The target is the SqdX protein: MTRQQKKAVRKALRQYGRKQKAADAAGCAAAGPDPWGRVIRQVLDYYAEADGTCAALLRLRYLEERPEAETIERLHIGRTTYYHKELETLSTAAVFAAKAGLI

The starting nanobody, numbered sequentially along its chain, is: QVQLVESGGGLVQAGGSLRLSCAASGFTLWLYSMGWYRQAPGKQRELVAAITVVDSTIYGDSVKGRFTISRGNAKNTVYLQMNSLSVEDTAVYYCARGDRSRGRLLQVENIPYWGQGTQVTVSS

Here is the predicted structure of the unmutated complex.
């Protein structure tokens, strides 16, 4: 995963989270996903099945944009494990995005 | 301590609706997959509905379109809305918390925490 790919994935995750928060505040369902939104949903669903800690990491750190220190504390994991899981999740998202032709 | 307390069960006529609640304490509910299971007399406990850490939902085939799982994160509570009830829905309904490392599909033998259950009885 290149530095440019990592940046694109992080942006897409944050945008997905902001879209969800805006829809929640308006009291309506989120609009249907764009191509990046579909990739992010696939990544979230994949980790919800494969590794719930990775799913919770993505939700806390990127969708809810909580600070890294708070995310680590709430997950009850070590910092080394956190960084390994974060890198894994971003790498997986880059793979899904590449398969979808977005990067 | 992790604790799950179900409520909202009772007697309801066929075609009616019922809403179950599961109040969680000792943990942050939405950081885990949560599920509703049921057990009728003489039958094995079966998945009714589950909601994942990322709010994706899964339903048993017999309840799809009639039941809706949701959660109130501020209330640390998971809900099961049951519509169009029939006598086949009569069972004890259990709230369950999954293990974060095992994902959204909850195998009964792998569930570490259960509520005490609430009886739902559907009369014809």
């Amino acid at each position: 995963m290149t530095r440019q790919q990592k940046k694109a994935v992080r942006k897409a995750l944050r945008q997905y989270g902001r879209k969800q928060k805006a829809a929640d505040a308006a009291g309506c369902a989120a609009a249907g996903p764009d191509p990046w939104g579909r990739v992010i949903r696939q990544v979230l669903d994949y980790y919800a099945e494969a590794d719930g800690t990775c799913a919770a990491l993505l939700r806390l750190r990127y969708l809810e944009e909580r600070p890294e220190a708070e995310t680590i504390e709430r997950l009850h994991i070590g910092r080394t494990t956190y960084y390994h899981k974060e890198l894994e999740t971003l790498s997986t998202a880059a793979v899904f995005a590449a398969k979808a032709g977005l990067i | 301590q992790v604790q799950l307390v179900e409520s909202g069960g009772g007697l309801v006529q066929a075609g009616g609706s019922l809403r179950l609640s599961c109040a969680a304490s000792g943990f942050t509910l939405w950081l885990y997959s949560m599920g509703w299971y049921r057990q009728a007399p003489g039958k094995q406990r079966e998945l009714v509905a589950a909601i994942t850490v990322v709010d994706s939902t899964i339903y048993g085939d017999s309840v799809k379109g009639r039941f809706t799982i949701s959660r109130g994160n501020a209330k640390n509570t998971v809900y099961l809305q049951m519509n169009s009830l029939s006598v086949e829905d009569t069972a004890v309904y259990y709230c369950a918390r999954g293990d974060r490392s095992r994902g959204r599909l909850l195998q009964v033998e792998n569930i570490p925490y259960w509520g005490q259950g609430t009886q739902v009885t559907v009369s014809s």

All structures and effects on binding described here are computed, not measured.

The first design carries D55V in CDR2 and is far less likely to bind than the start, by the model. The binder's Asp55 forms a salt bridge with target Arg59, and with valine there the model cannot place the nanobody reliably. Arg59 probably needs an acidic partner, especially as the binder's framework Arg71 brings another positive charge close to it. The start remains the running best.

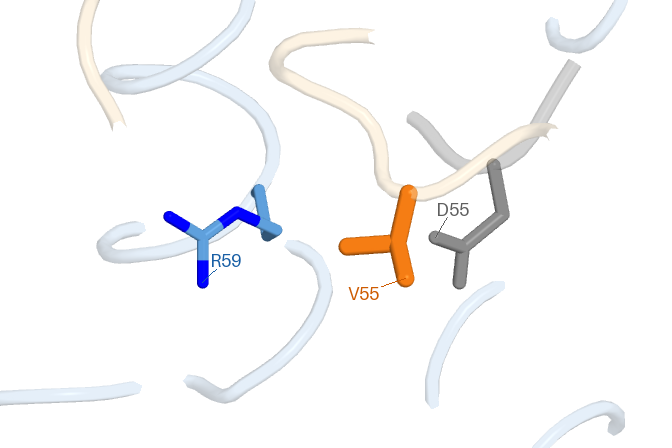
D55V beside target Arg59, with the old side chain gray, the new one orange and target residues blue. In every panel, a dashed line is a polar contact in that particular model; some don't hold up in repeat predictions, and the text doesn't count them.

Pairing W30H in CDR1 with R104M in CDR3 makes predicted binding less likely. The binder's Trp30 rests against target Arg59, Leu60 and Glu64, while its Arg104 only grazes target Glu49. Losing the broad tryptophan surface may be the cost, but the variant's placement is uncertain and the mutations cannot be judged separately.

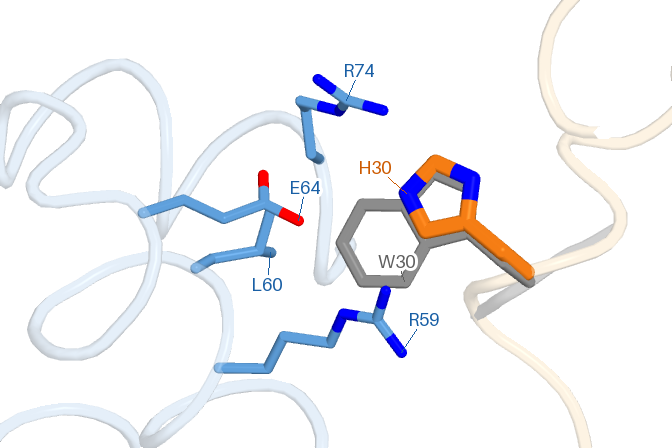
W30H overlaid on the earlier pose, with target Arg59, Leu60, Glu64 and Arg74.

With R102A in CDR3, the model finds the nanobody more likely to bind. Arg102 makes only glancing contact with target Glu49, whereas Ala102 forms a backbone-to-backbone hydrogen bond with target Ala48. Nearby, the binder's Ser101 takes over from Arg100 in bonding to the backbone of target Gly52. The smaller side chain seems to let the loop settle better, and this design becomes the running best.

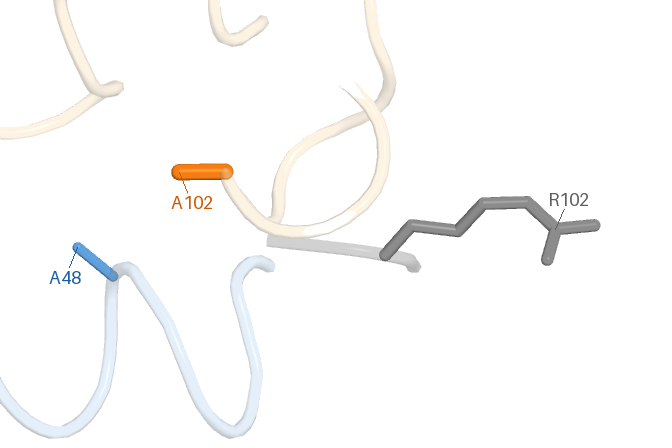
R102A near target Ala48, with the old binder overlaid on the new pose.

The next design adds G103R and L106R in CDR3 and is predicted to be far more likely to bind. Neither original residue has a lasting contact with the target. Arg106 now forms a salt bridge with target Glu49, and Arg103 brushes target Glu49 and Ala50. Positive charge appears to suit this acidic spot, though the gain belongs to the pair. Both mutations are carried forward with R102A.

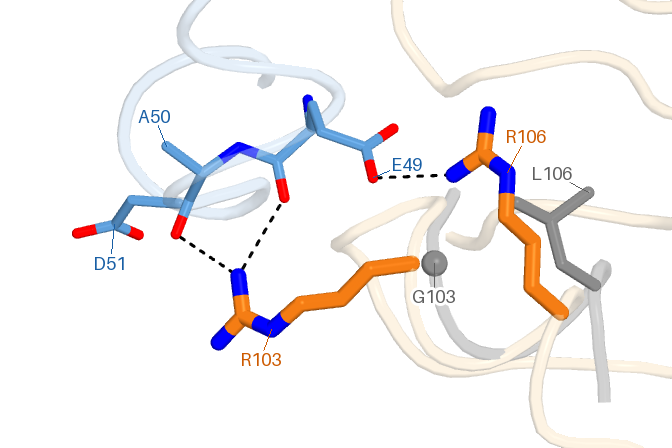
G103R and L106R with target Glu49, Ala50 and Asp51.

A102R restores the original arginine, leaving the design far less likely to bind in the model. Arg102 keeps the backbone bond to target Ala48, lies against Ala48 and Glu49, and forms its own salt bridge with Glu49. However, the binder's Arg106 loses its bridge, and Ser101 shifts its hydrogen bond from target Gly52 to the Glu49 backbone. The new contacts apparently displace a better arrangement, so Ala102 stays.

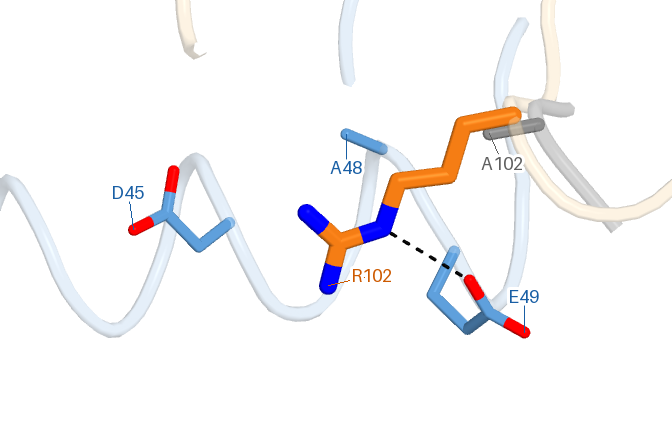
A102R with target Asp45, Ala48 and Glu49.

After S101T in CDR3, modelled binding is about as likely as before. Threonine retains a hydroxyl and the hydrogen bond to the backbone of target Gly52. Its added contact with target Glu49 and Ala50 brings no clear benefit, and the running best keeps serine.

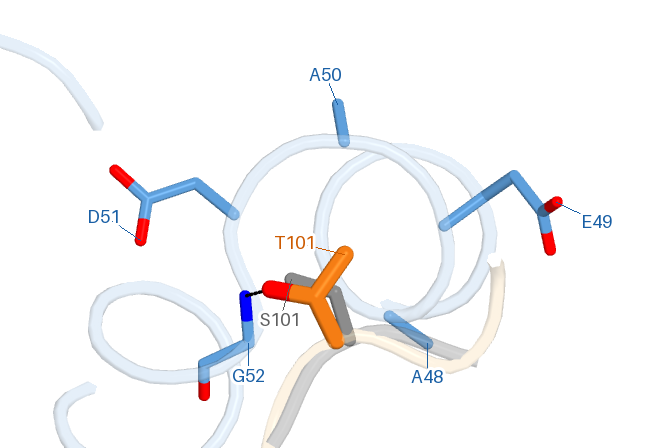
S101T beside the target stretch from Ala48 to Gly52.

V53T in CDR2 gives a design that the model considers far less likely to bind. The binder's Val53 nestles against target Ala55 and Ala56 while its backbone bonds to target Arg59. Threonine preserves that bond but loses the alanine contacts. The side chains are similar in shape, which suggests that a hydroxyl is a poor replacement for a methyl on this nonpolar patch.

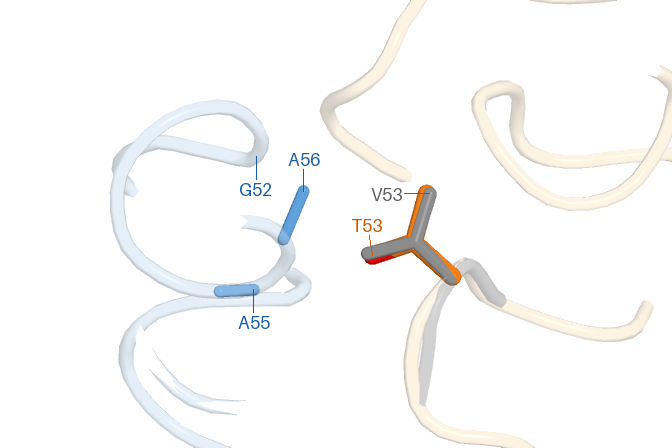
V53T with target Gly52, Ala55 and Ala56.

Together, R100E and S101G make the nanobody far less likely to bind, by the model. In the running best, Arg100 lies along target Gly52, Thr53 and Leu75, and Ser101 bonds to the Gly52 backbone. The variant has no dependable predicted position. Either the shorter, oppositely charged side chain at 100 or the missing hydroxyl and added flexibility at 101 could be responsible.

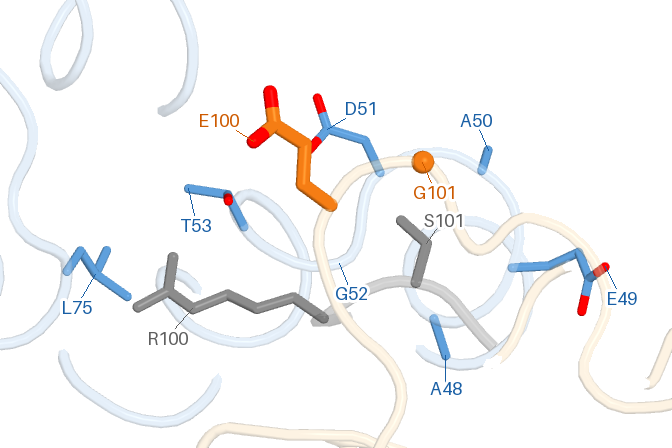
R100E and S101G overlaid on the earlier pose, with target Ala48 to Thr53 and Leu75.

A design combining D55G and R100D is predicted to be far less likely to bind. It removes both the acid that pairs with target Arg59 and the long side chain that reaches target Leu75, and the model settles on no clear complex. Either loss could plausibly matter.

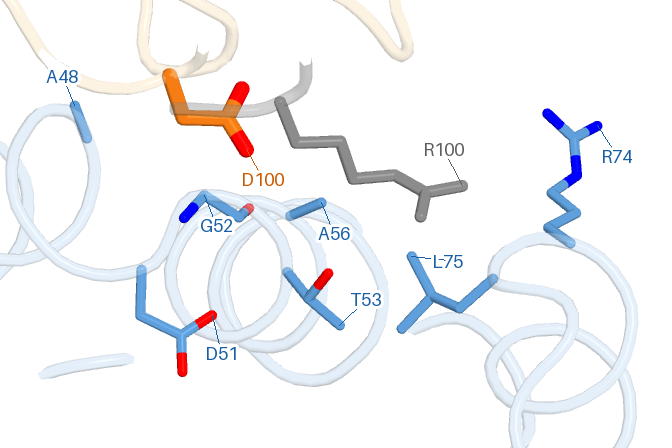
R100D overlaid on the earlier pose, with target residues including Gly52, Thr53 and Leu75.

R100K alone makes binding less likely in the model. Lysine stays in touch with target Gly52 but gives up Thr53 and Leu75, and the binder's Val53 loses contact with target Ala56. Since the charge is unchanged, arginine's reach and flat guanidinium group probably matter here.

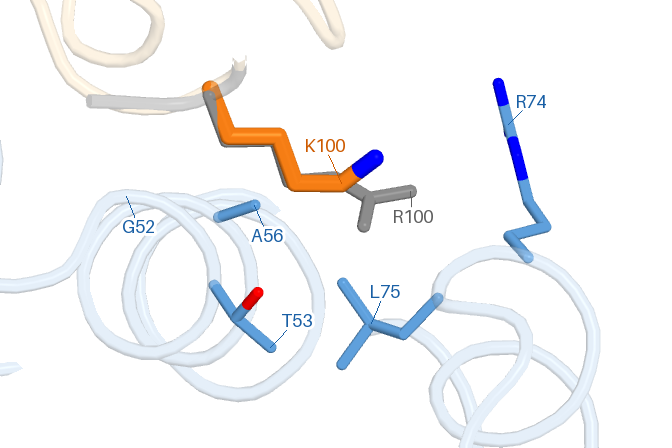
R100K with target Gly52, Thr53, Ala56, Arg74 and Leu75.

The model rates the R103L design as less likely to bind. Arg103 skims target Glu49 and Ala50, and leucine skims only Glu49. Such faint contacts do not explain the result, although longer-range attraction between arginine and the target's nearby acids might.

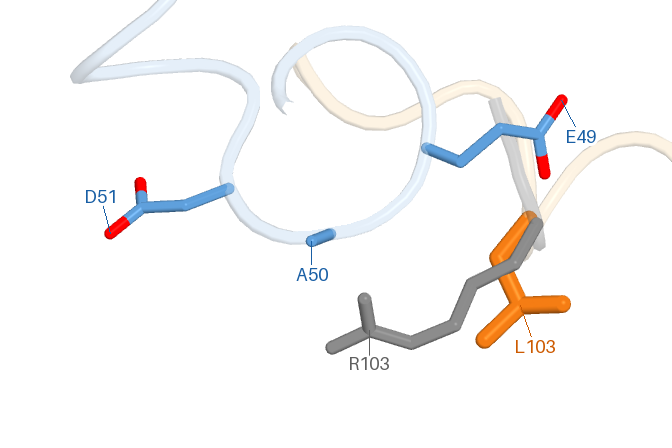
R103L with target Glu49, Ala50 and Asp51.

W30D in CDR1 yields a design that is more likely to bind, by the model. Where tryptophan leans on target Arg59 and Leu60, aspartate forms salt bridges with target Arg59 and Arg74, and its backbone bonds to Arg59. The binder's Arg100 gains a hydrogen bond to target Thr53, while its Asp55 loses the bridge to Arg59. An acid that reaches both arginines seems worth more than the aromatic surface. W30D joins the running best.

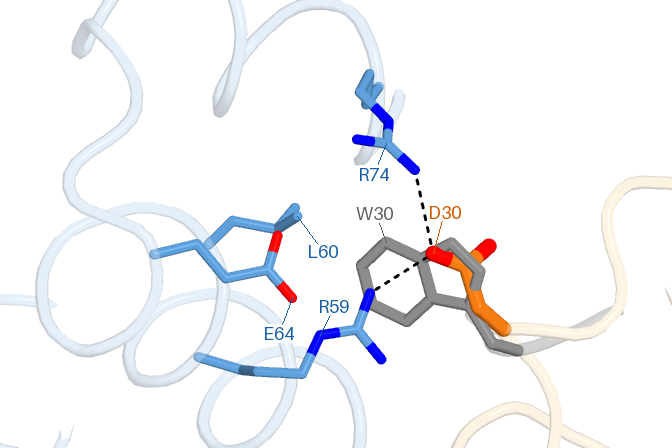
W30D with target Arg59, Leu60, Glu64 and Arg74.

With L31Y in CDR1 and R106K in CDR3, predicted binding becomes far less likely. Tyr31 keeps leucine's contact with target Arg74 and adds target Leu60, and Lys106 still forms a salt bridge with target Glu49. The contacts do not account for the drop or show which mutation causes it.

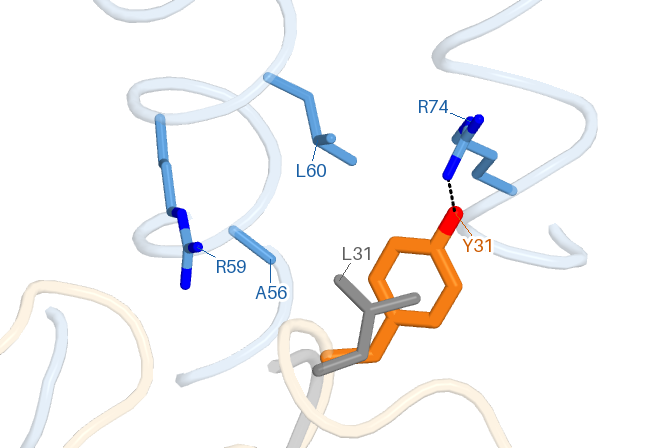
L31Y with target Ala56, Arg59, Leu60 and Arg74.

V54L and R100F together leave the design far less likely to bind in the model. The binder's Val54 fits against target Leu44 and Ala55, with a backbone bond to target Arg41, and its Arg100 hydrogen-bonds to target Thr53 and the Leu75 backbone. Leucine may crowd the first site, and a phenylalanine ring cannot supply those bonds at the second. The variant cannot be placed with confidence, so both explanations are tentative.

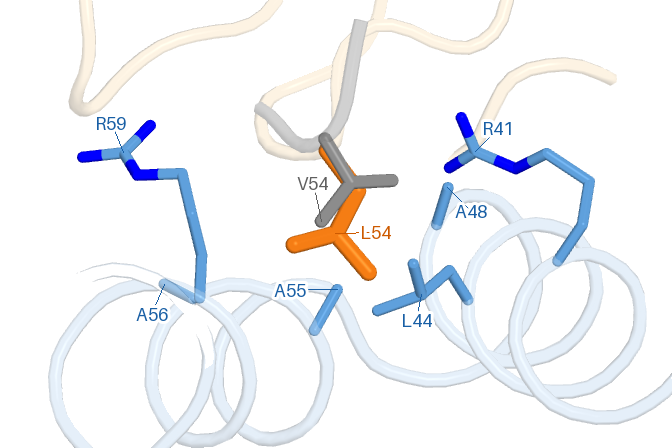
V54L overlaid on the earlier pose, with target residues including Arg41, Leu44 and Ala55.

V53T, now made in the presence of Asp30, is less likely to bind than the running best, by the model. Again the backbone bond to target Arg59 survives while contact with target Ala55 and Ala56 disappears. The binder's Arg103 gains a hydrogen bond to the backbone of target Glu49, which apparently does not make up for the loss.

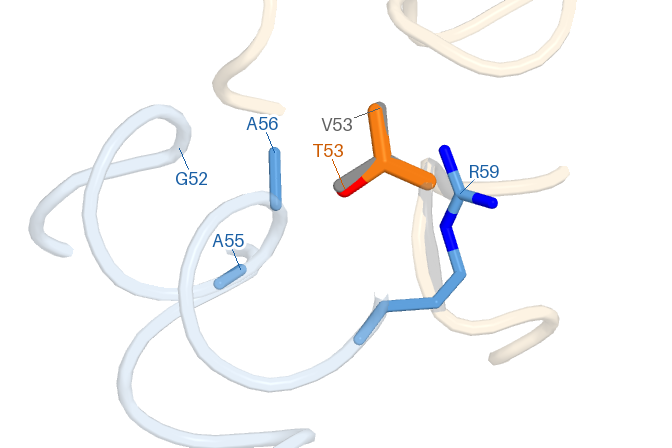
V53T with target Gly52, Ala55, Ala56 and Arg59.

Combining L31R with R103Y makes modelled binding far less likely. Arg31 trades leucine's contact with target Arg74 for a hydrogen bond to target His76. Tyr103 grazes target Glu49 but, unlike arginine, not Ala50. The pair adds positive charge near the target's arginines and removes it near the acids, and either change may hurt.

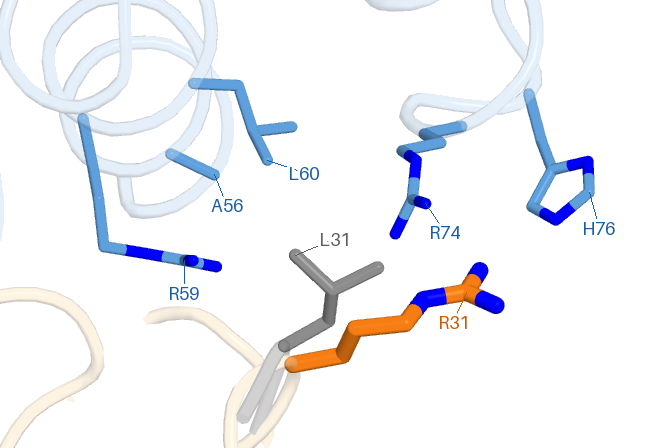
L31R with target Ala56, Arg59, Leu60, Arg74 and His76.

For T52F in CDR2, the model predicts a design far less likely to bind. Phenylalanine touches target Ala48 as threonine does, and the binder's Ala102 gains contact with target Glu49, but its Val53 comes away from target Ala55. The large ring may push its neighbor out of position.

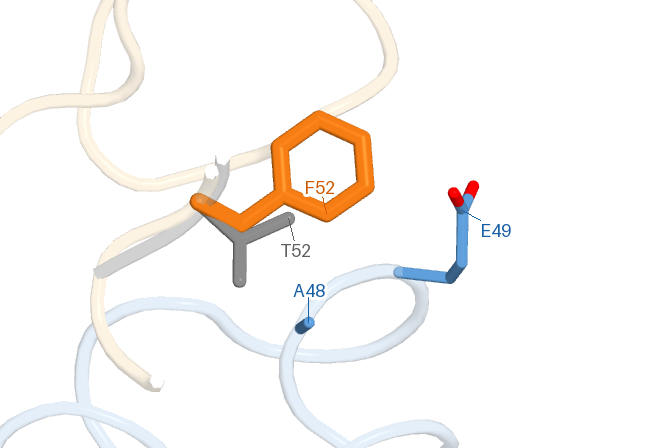
T52F with target Ala48 and Glu49.

A design with D30W and S101I is far less likely to bind, by the model. Trp30 returns to target Arg59, Leu60 and Glu64 at the expense of the aspartate's salt bridges, although the binder's Asp55 pairs with Arg59 again. Ile101 loses the bond to target Gly52 and only brushes target Ala48 and Glu49. The binder's Val53 also parts from target Ala56, and its Arg100 from target Thr53. Both mutations may contribute.

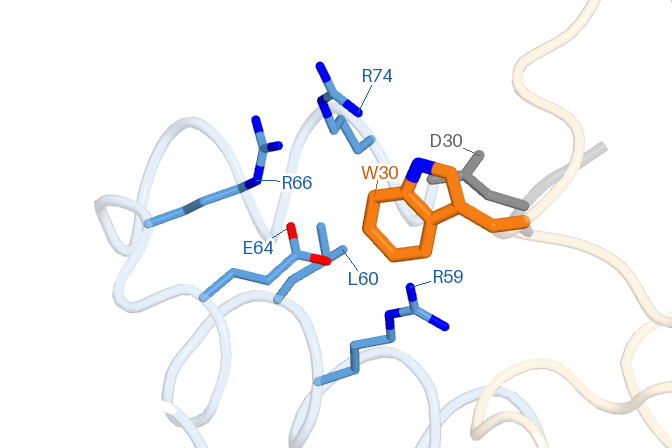
D30W with target Arg59, Leu60, Glu64, Arg66 and Arg74.

S101Y on its own makes predicted binding far less likely. Serine's hydrogen bond to the backbone of target Gly52 gives way to faint contact with target Asp51 and Gly52. The binder's Arg100 bonds backbone to backbone with Gly52 instead, but no longer rests on target Thr53. Tyrosine probably holds its hydroxyl too far out to do what serine and threonine do.

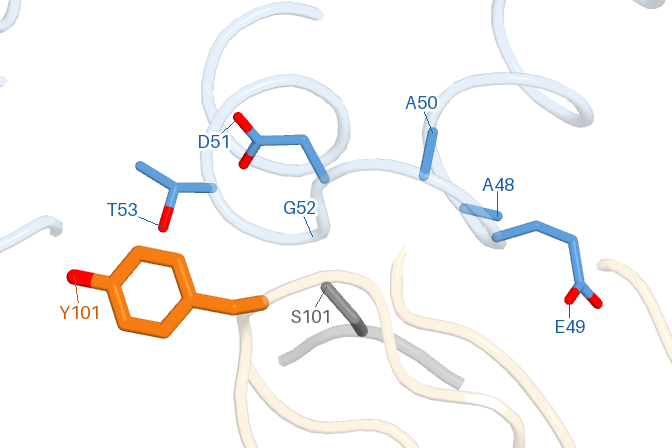
S101Y beside the target stretch from Ala48 to Thr53.

The best design overall carries W30D, R102A, G103R and L106R. It has a confidently predicted interface and is far more likely to bind than the start, by the model. Its sequence is: QVQLVESGGGLVQAGGSLRLSCAASGFTLDLYSMGWYRQAPGKQRELVAAITVVDSTIYGDSVKGRFTISRGNAKNTVYLQMNSLSVEDTAVYYCARGDRSARRLRQVENIPYWGQGTQVTVSS

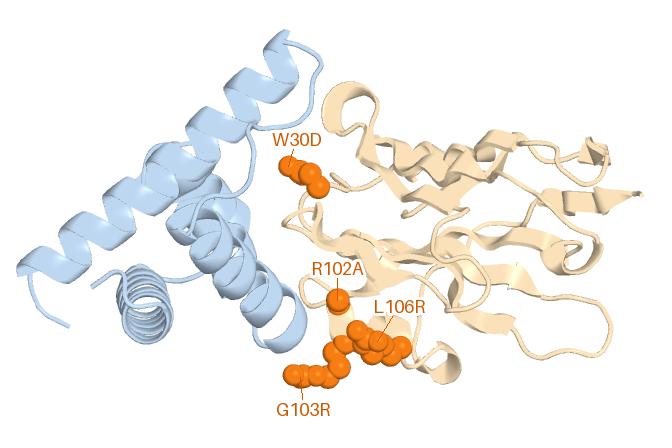
The whole final complex, with the target pale blue, the binder pale orange and side chains that differ from the start as orange spheres.

The predictions favor a binder that matches two oppositely charged regions of SqdX and fits closely against its helices. For target Arg59 and Arg74, they favor aspartate at binder position 30, which takes over the pairing with Arg59 from Asp55. Around target Glu49, they favor arginines at binder positions 103 and 106, with the latter making the salt bridge. Position 102 does better as alanine, since an arginine there appears to compete for the same acid.

For the close fit, the model prefers nonpolar valine at binder position 53 against target Ala55 and Ala56, a compact residue such as threonine at 52, arginine at 100 to reach target Thr53 and Leu75, and serine or threonine at 101 to bond with the backbone of target Gly52. The binder's Leu31, Val54 and Ser56 also contact the target, but their preferences are less certain: the first two change only alongside other mutations, and Ser56, which bonds to target Asp45, is never varied.

The predictions argue against leaving target Arg59 without an acidic partner, placing aromatic rings at binder positions 52 or 101, and assuming that conservative mutations such as V53T and R100K are harmless.